Designing a nanobody against an actinomycete phosphohistidine phosphatase

How does a binder grip a surface where exposed leucines lie among acidic and basic side chains? This site on phosphohistidine phosphatase from Actinomycetes poses that problem across its helices and loops. Covering leucine is generally favourable, but taking water away from a neighbouring charge is costly unless a polar partner replaces it.

Target sequence: MKTLVLLRHAKAETENELGDHLRALSAKGRTQAARLGELIRAETEVDTVLVSSALRTKETYRLLSAEEAEWPSGTSMDALYEAGPRELMDILGELPEDKTSVMVVGHEPTMSSLAHLLHDAKDEIAQQIRLGVPTATACVIDVPVAWSELERNSCHVRAVIRPED

Starting nanobody: QVQLQESGGGLVQAGGSLRLSCAASGSTSSILLIGWYRQAPGKEREQVAGIFDDGSTRYADSVKGRFTISRDNDTVYLQMNSLKPEDTAVYYCAALGAVDEDEFGYIPYWGQGTQVTVSS

Predicted starting complex, target first:
């Protein structure tokens, strides 16, 4: 059994003069991000982290990994910045099969869209994620197949985690 | 506060090379990214390359394979190879840093710019 965590970055400021790619986390976003590490570790270990090259996703991972337990170095990937659900599924499909607990820190609509696509039921969790997830929200997904065999309805969203206000 | 000083611009023939430098001073430990932007006459300023505090890099599609950004402590370099006339612009060093250490808000800091002219 593998685990996939799809995490939407924490709340960010509006665009600055350096461009969308460099939008930083807001004060609220930094508080959200700081609490995510403990919440995610309560659900799963993580041995591999893929992070979009955007500042807001990089800051989210830096903050969640700062205080608690050993977190792996995140791999920054420019491909994740504008990836849709299909592109992300292709990226995940190329992972080594000995990576068993993978987190992606990325963007909407892709995080919720992929989580919904992979989910194997039409239940309350499916409704919760169908139209999107808030910032700083992680979908924790049980992956009973090889990474190379990811497809529609092949996985199970076990939990949807968000820091309390 | 962060201060940025560019150097290395100039006139070069097409196909040539230049190396730009950006020396950062002041509150440099709060810098999340240092990068290069350029503005040609009559055009909007565009990002050329950036290097984050974790060492990862990003490039505009128009310069991939020709330009390389690197960092040595508080100095960031842009090695520009196979230069084309369309690379002619004022090149600005820019940094994104905290207003105050570990406090809410990041603001951009800009250098004064250095002219790069590529003749055909």
């Amino acid at each position: 059994m593998k685990t996939l965590v799809l995490l939407r970055h924490a709340k960010a400021e509006t665009e600055n003069e350096l461009g969308d790619h460099l939008r930083a986390l807001s004060a609220k976003g930094r508080t959200q991000a700081a609490r995510l590490g403990e919440l995610i570790r309560a659900e799963t270990e993580v041995d591999t982290v893929l992070v979009s090259s955007a500042l807001r996703t990089k800051e989210t991972y830096r903050l969640l990994s700062a205080e608690e337990a050993e977190w792996p170095s995140g791999t920054s990937m420019d491909a994740l910045y504008e990836a849709g659900p299909r592109e992300l599924m292709d990226i995940l499909g190329e992972l080594p099969e000995d990576k068993t607990s993978v987190m992606v820190v990325g963007h909407e609509p892709t995080m919720s869209s992929l989580a919904h696509l992979l989910h194997d039921a039409k239940d309350e969790i499916a409704q919760q994620i169908r139209l999107g997830v808030p910032t700083a929200t992680a979908c924790v997904i049980d992956v009973p197949v090889a990474w190379s065999e990811l497809e529609r309805n092949s996985c199970h969203v076990r939990a949807v985690i968000r820091p309390e206000d | 506060q962060v201060q940025l000083q560019e150097s290395g611009g100039g006139l070069v023939q097409a196909g040539g090379s230049l190396r730009l430098s950006c020396a950062a001073s002041g509150s440099t430990s709060s810098i999340l990214l240092i990068g290069w932007y350029r503005q040609a006459p009559g055009k909007e300023r565009e990002q050329v390359a950036g290097i984050f505090d974790d060492g990862s890099t990003r490039y505009a599609d128009s310069v991939k394979g020709r330009f390389t950004i690197s960092r040595d402590n508080d100095t960031v370099y842009l090695q520009m190879n196979s230069l084309k006339p369309e690379d002619t612009a004022v090149y600005y060093c820019a940094a994104l840093g905290a207003v105050d250490e570990d406090e809410f808000g990041y603001i951009p800091y800009w250098g004064q710019g250095t002219q790069v002219t590529v003749s055909s």

All structures and changes in binding described here are computed, and none has been confirmed by measurement. Numbering is sequential along each chain and follows no antibody scheme. Every substitution is in the binder and is judged against the working design, the best so far.

1. Is this binder improved by S56T in CDR2? Prediction: it appears so. Serine already hydrogen bonds to target K58. Threonine keeps that bond, adds one to target S76 and rests against both residues, so its extra methyl group probably improves the fit. Elsewhere, binder Y106 gains contact with target L55, while binder R58 loses its hydrogen bond to target H21. S56T joins the working design.

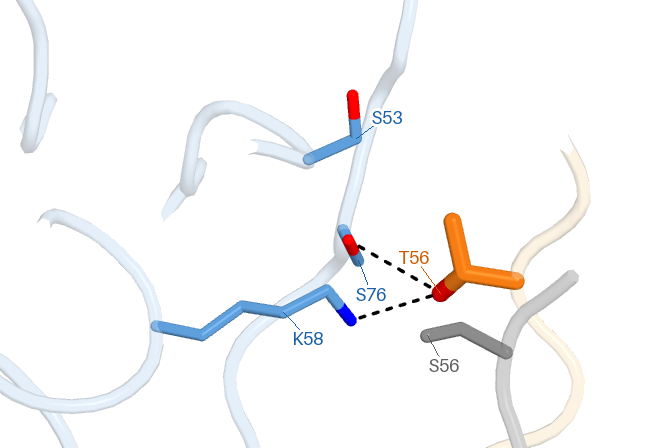
S56T beside target S53, K58 and S76, with the old side chain gray, the new one orange and target residues blue. Only one of the repeated predictions is pictured each time, with dashes for its possible hydrogen bonds; the text follows the consensus of the predictions, so the two can differ.

2. What verdict would you give R58I in CDR2 with L96Y and Y106G in CDR3? Prediction: unfavourable; computed binding falls sharply. Beforehand, binder R58 forms a salt bridge with target D78, L96 meets target L18, and Y106 lies against target A24, L55 and E59. The variant cannot be placed reliably, so its contacts are unknown and no single substitution can be blamed. All three are dropped.

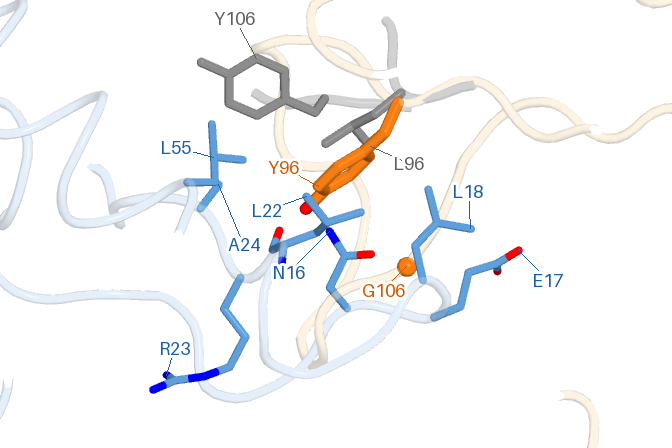
Y106G and L96Y laid onto the earlier design's pose, near target L18, L22, A24 and L55.

3. What does Y106T alone do to binding? Prediction: it greatly impairs binding. The tyrosine covers target A24 and L55 and hydrogen bonds to target E59, whereas the threonine variant has no dependable modelled position. With CDR3 as it currently stands, the interface may rely on the ring's reach. The working design is unchanged.

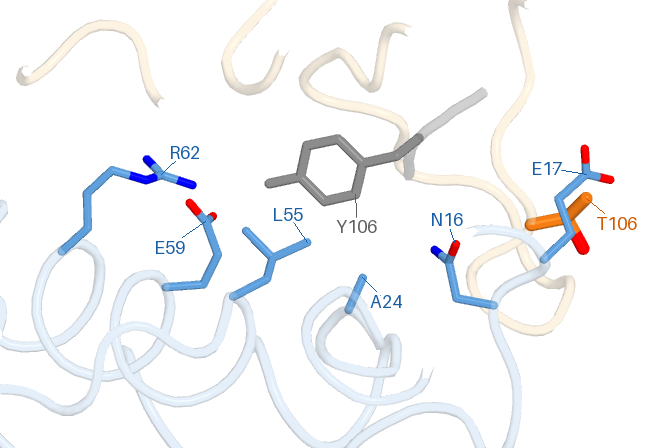
Y106T laid onto the earlier design's pose, near target A24, L55 and E59.

4. Would L96R be a step backward for this binder? Prediction: yes, expected binding worsens greatly. Leucine sits against target L18, and where the arginine variant would settle is uncertain. A charged group plausibly suits this nonpolar neighbour poorly. L96 stays.

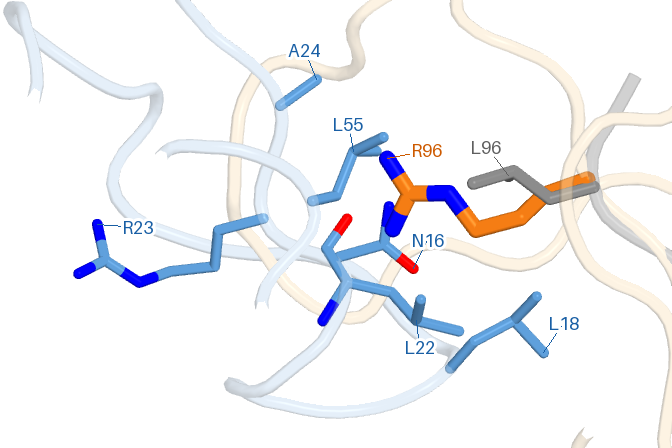
L96R laid onto the earlier design's pose, near target N16, L18 and L22.

5. Is the binder improved by A98R in CDR3? Prediction: it appears so. Alanine makes no lasting target contact, and arginine comes near target R62, a like charge that should repel it. Elsewhere, binder R58 gains a salt bridge to target E82, and binder T56 loses its packing against target K58. The new bridge may help, but the contacts do not clearly explain the gain. A98R is carried forward.

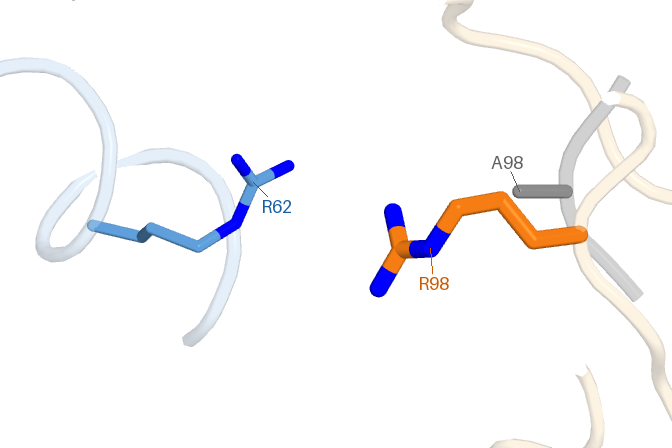
A98R shown with target R62.

6. What is your verdict on L33F in CDR1 with F104G in CDR3? Prediction: favourable; modelled binding goes up. At position 33, the larger ring keeps leucine's contact with target L22 and also reaches target H21. At 104, glycine gives up packing against target R30, R62 and L63, and only grazes R30. Binder Q47 gains a hydrogen bond to target H21, and the binder's E101 backbone gains one to target R30, although the bridge to target E82 disappears. The ring, a more flexible loop or both could be responsible. Both substitutions are kept.

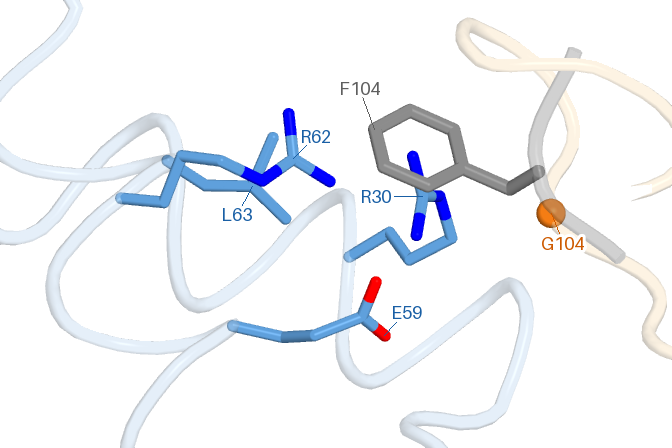
F104G shown with target R30, E59, R62 and L63.

7. How does D102L in CDR3 affect binding? Prediction: it leaves binding about the same. Aspartate and leucine both hydrogen bond to target R30 through the backbone, which probably explains why exchanging a charge for a hydrocarbon matters little. The working design keeps D102.

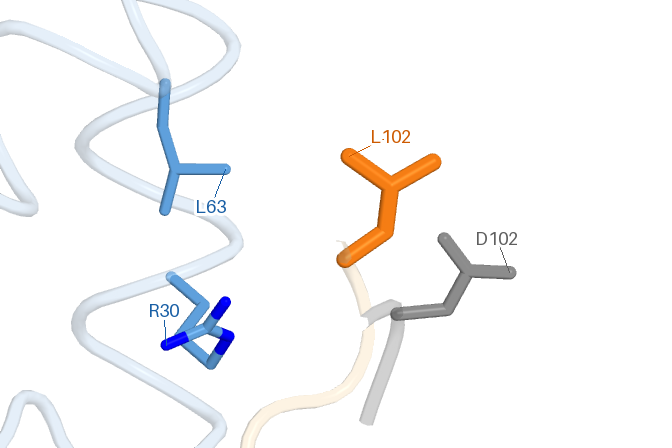
D102L shown with target R30 and L63.

8. Would D102E be a step backward? Prediction: no, more like standing still. The longer acid loses the backbone bond to target R30 and merely brushes it. Binder Y106 picks up a hydrogen bond to that arginine, perhaps compensating, while binder F33 loses contact with target H21. D102E is not adopted.

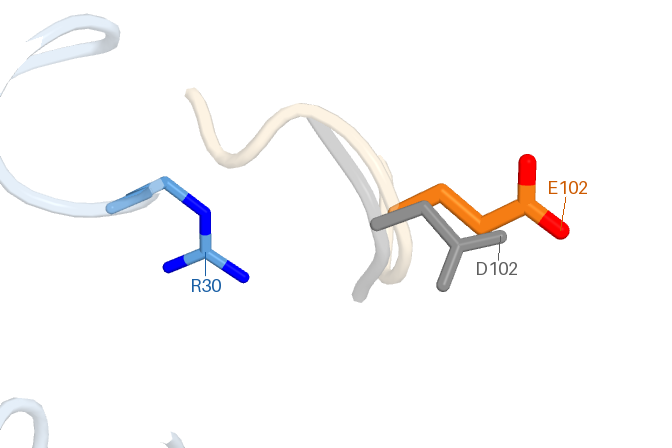
D102E shown with target R30.

9. Is the binder improved by F33V with G104Y? Prediction: it appears not; computed binding worsens. Valine still meets target L22 but no longer reaches H21, while tyrosine lies against target R30, which glycine hardly met. The hydrogen bonds from binder Q47 and the E101 backbone vanish, as does contact between binder L96 and target L22. Added bulk may displace the loop, but the two substitutions cannot be separated. Neither is kept.

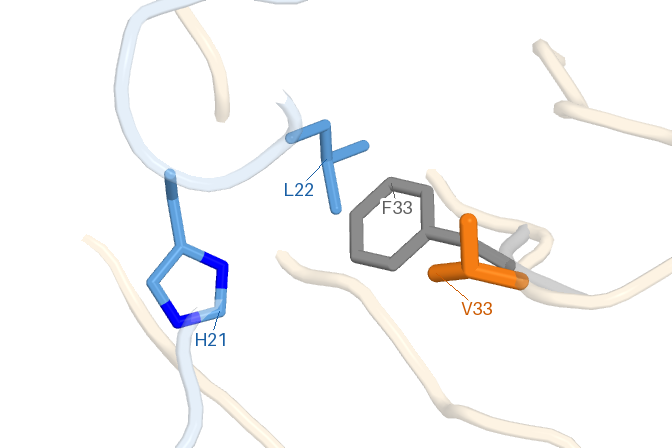
F33V shown with target H21 and L22.

10. What verdict would you give P108L in CDR3? Prediction: unfavourable; expected binding goes down. Leucine retains proline's contacts with target E17 and L18 and adds N16, and binder E101 gains a salt bridge to target R30. However, binder F33 and Q47 lose their contacts with target H21, and binder T56 no longer rests against target S76. Proline's rigidity may hold a loop shape that suits the wider interface. P108 stays.

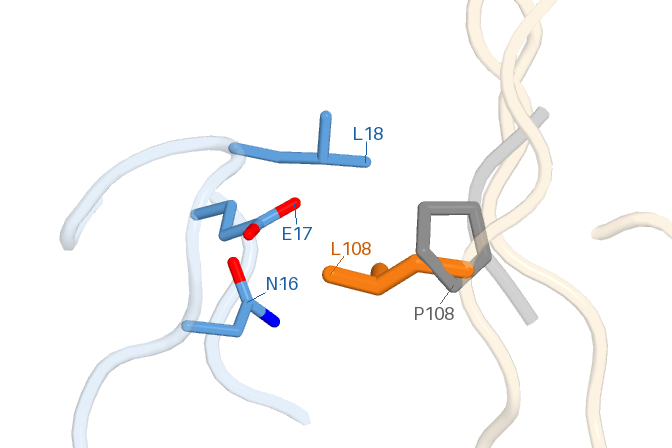
P108L shown with target N16, E17 and L18.

11. What do L96R and D102S together do to binding? Prediction: they impair it. Where leucine lay against target L18 and L22, arginine keeps the L18 contact, forms a salt bridge with target E13, and hydrogen bonds to target N16 and the L22 backbone. Serine loses position 102's backbone bond to target R30. Since L96R also fared poorly alone, its new bonds may not repay the cost of burying a charge, though D102S could contribute. Both are dropped.

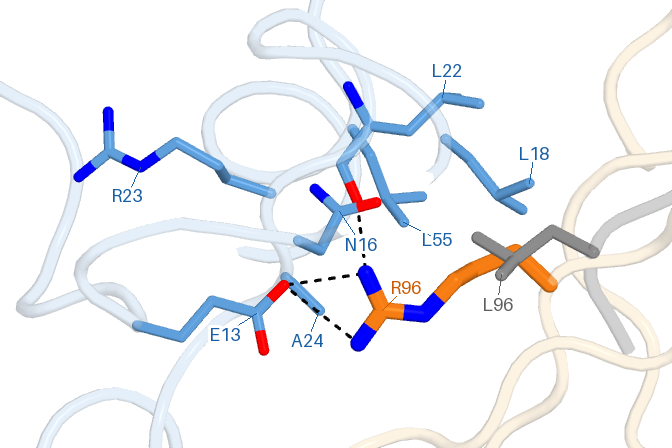
L96R shown with target E13, N16, L18 and L22.

12. Would F33Y set this binder back? Prediction: no, it roughly holds its ground. Either ring lies against target H21 and L22, and tyrosine adds a hydrogen bond to H21. That bond may simply replace one the hydroxyl would make with water. The working design keeps F33.

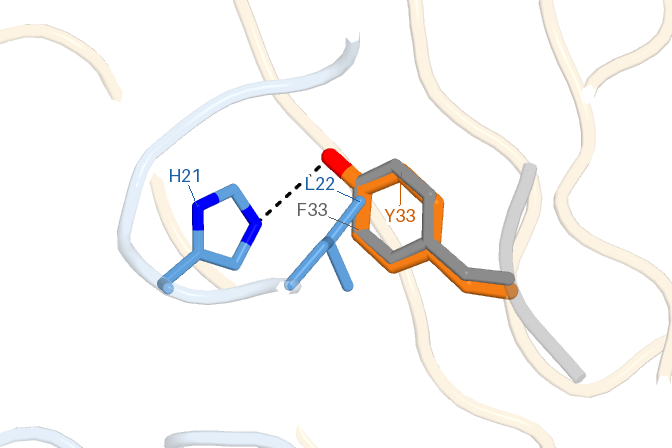
F33Y shown with target H21 and L22.

13. Is the present working design improved by Y106T? Prediction: it appears so. Threonine gives up tyrosine's contacts with target L55 and E59 and only skims target E13, N16 and A24. Binder D53 gains a salt bridge to target R62, while binder R98 trades its nearness to R62 for nearness to target R30. Binder F33 loses contact with target H21. The same substitution did very badly in trial 3, before A98R, L33F and F104G were present, so these apparently let the interface settle differently around a smaller residue. Y106T is carried forward.

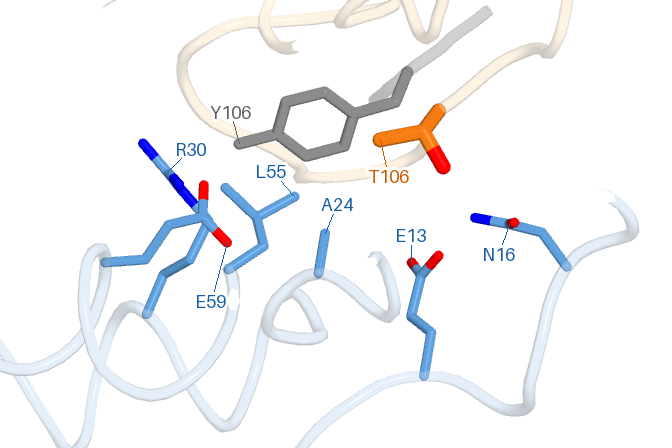
Y106T shown with target E13, N16, A24, L55 and E59.

14. What is your verdict on R58Y in CDR2? Prediction: neutral; modelled binding is about flat. Tyrosine preserves arginine's packing against target H21 but loses the salt bridge to target D78, which suggests that the bridge adds little here. R58 stays.

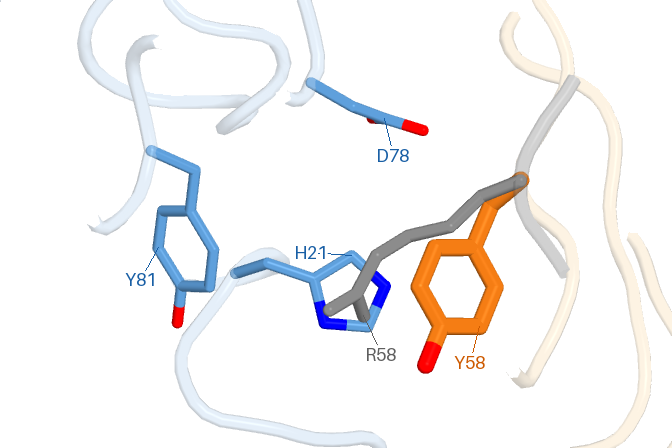
R58Y shown with target H21, D78 and Y81.

15. What do D100A, E103G and G105K, all in CDR3, do to binding? Prediction: they enhance it. Position 100 has no persistent target contact before or after. Glutamate at 103 only brushed target A27, whereas glycine bonds to target R30 through its backbone, as binder G104 now does in place of E101. Lysine at 105 loses glycine's backbone bond to target E13, but binder T106 takes one up. Removing acids and relocating glycine may let the loop present its backbone better, though no substitution can be credited alone. All three are kept.

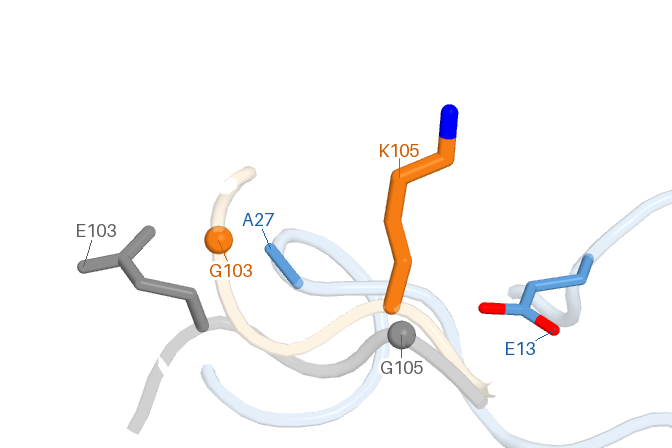
E103G and G105K shown with target E13 and A27.

The best design overall carries L33F, S56T, A98R, D100A, E103G, F104G, G105K and Y106T. It is predicted to bind far better than the starting nanobody, and its interface is modelled with confidence.

Final sequence: QVQLQESGGGLVQAGGSLRLSCAASGSTSSILFIGWYRQAPGKEREQVAGIFDDGTTRYADSVKGRFTISRDNDTVYLQMNSLKPEDTAVYYCAALGRVAEDGGKTIPYWGQGTQVTVSS

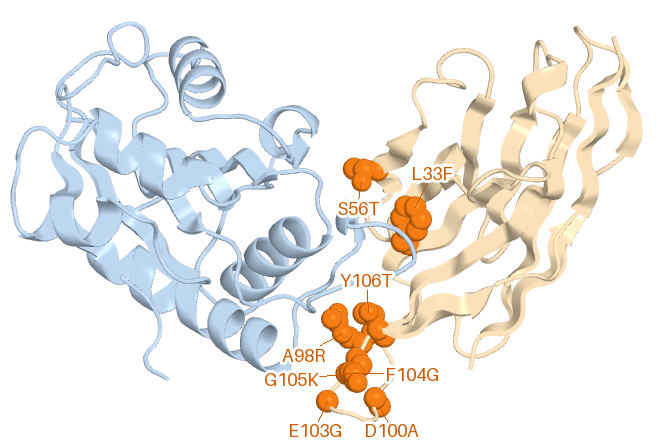
The whole final complex, with the target pale blue, the binder pale orange and side chains that differ from the start as orange spheres.

For this target, the predictions favour nonpolar cover over the exposed leucines. Binder L32, F33 and F52 cover target L22 and L55, while binder Y37, L96, P108 and W110 surround target L18. Position 33 accepts phenylalanine or tyrosine, 96 does best with leucine among the residues tried, and 108 prefers proline to leucine.

Around that core, they favour polar partners for the target's charges. Binder D54 and T56 engage target K58, binder D53 pairs with target R62, and binder R98 ends up bridging to target E59. Binder Q47 and R58 hydrogen bond to target H21, although tyrosine serves about as well at 58. In CDR3, glycines at 103 and 104 offer their backbones to target R30, and T106 bonds to target E13.

The predictions argue against arginine at 96, against pairing a small residue at 33 with a bulky one at 104, and against assuming that an added hydrogen bond must help. They favour threonine at 106 only once other positions have changed, so a substitution rejected in one design can be worth trying again in another.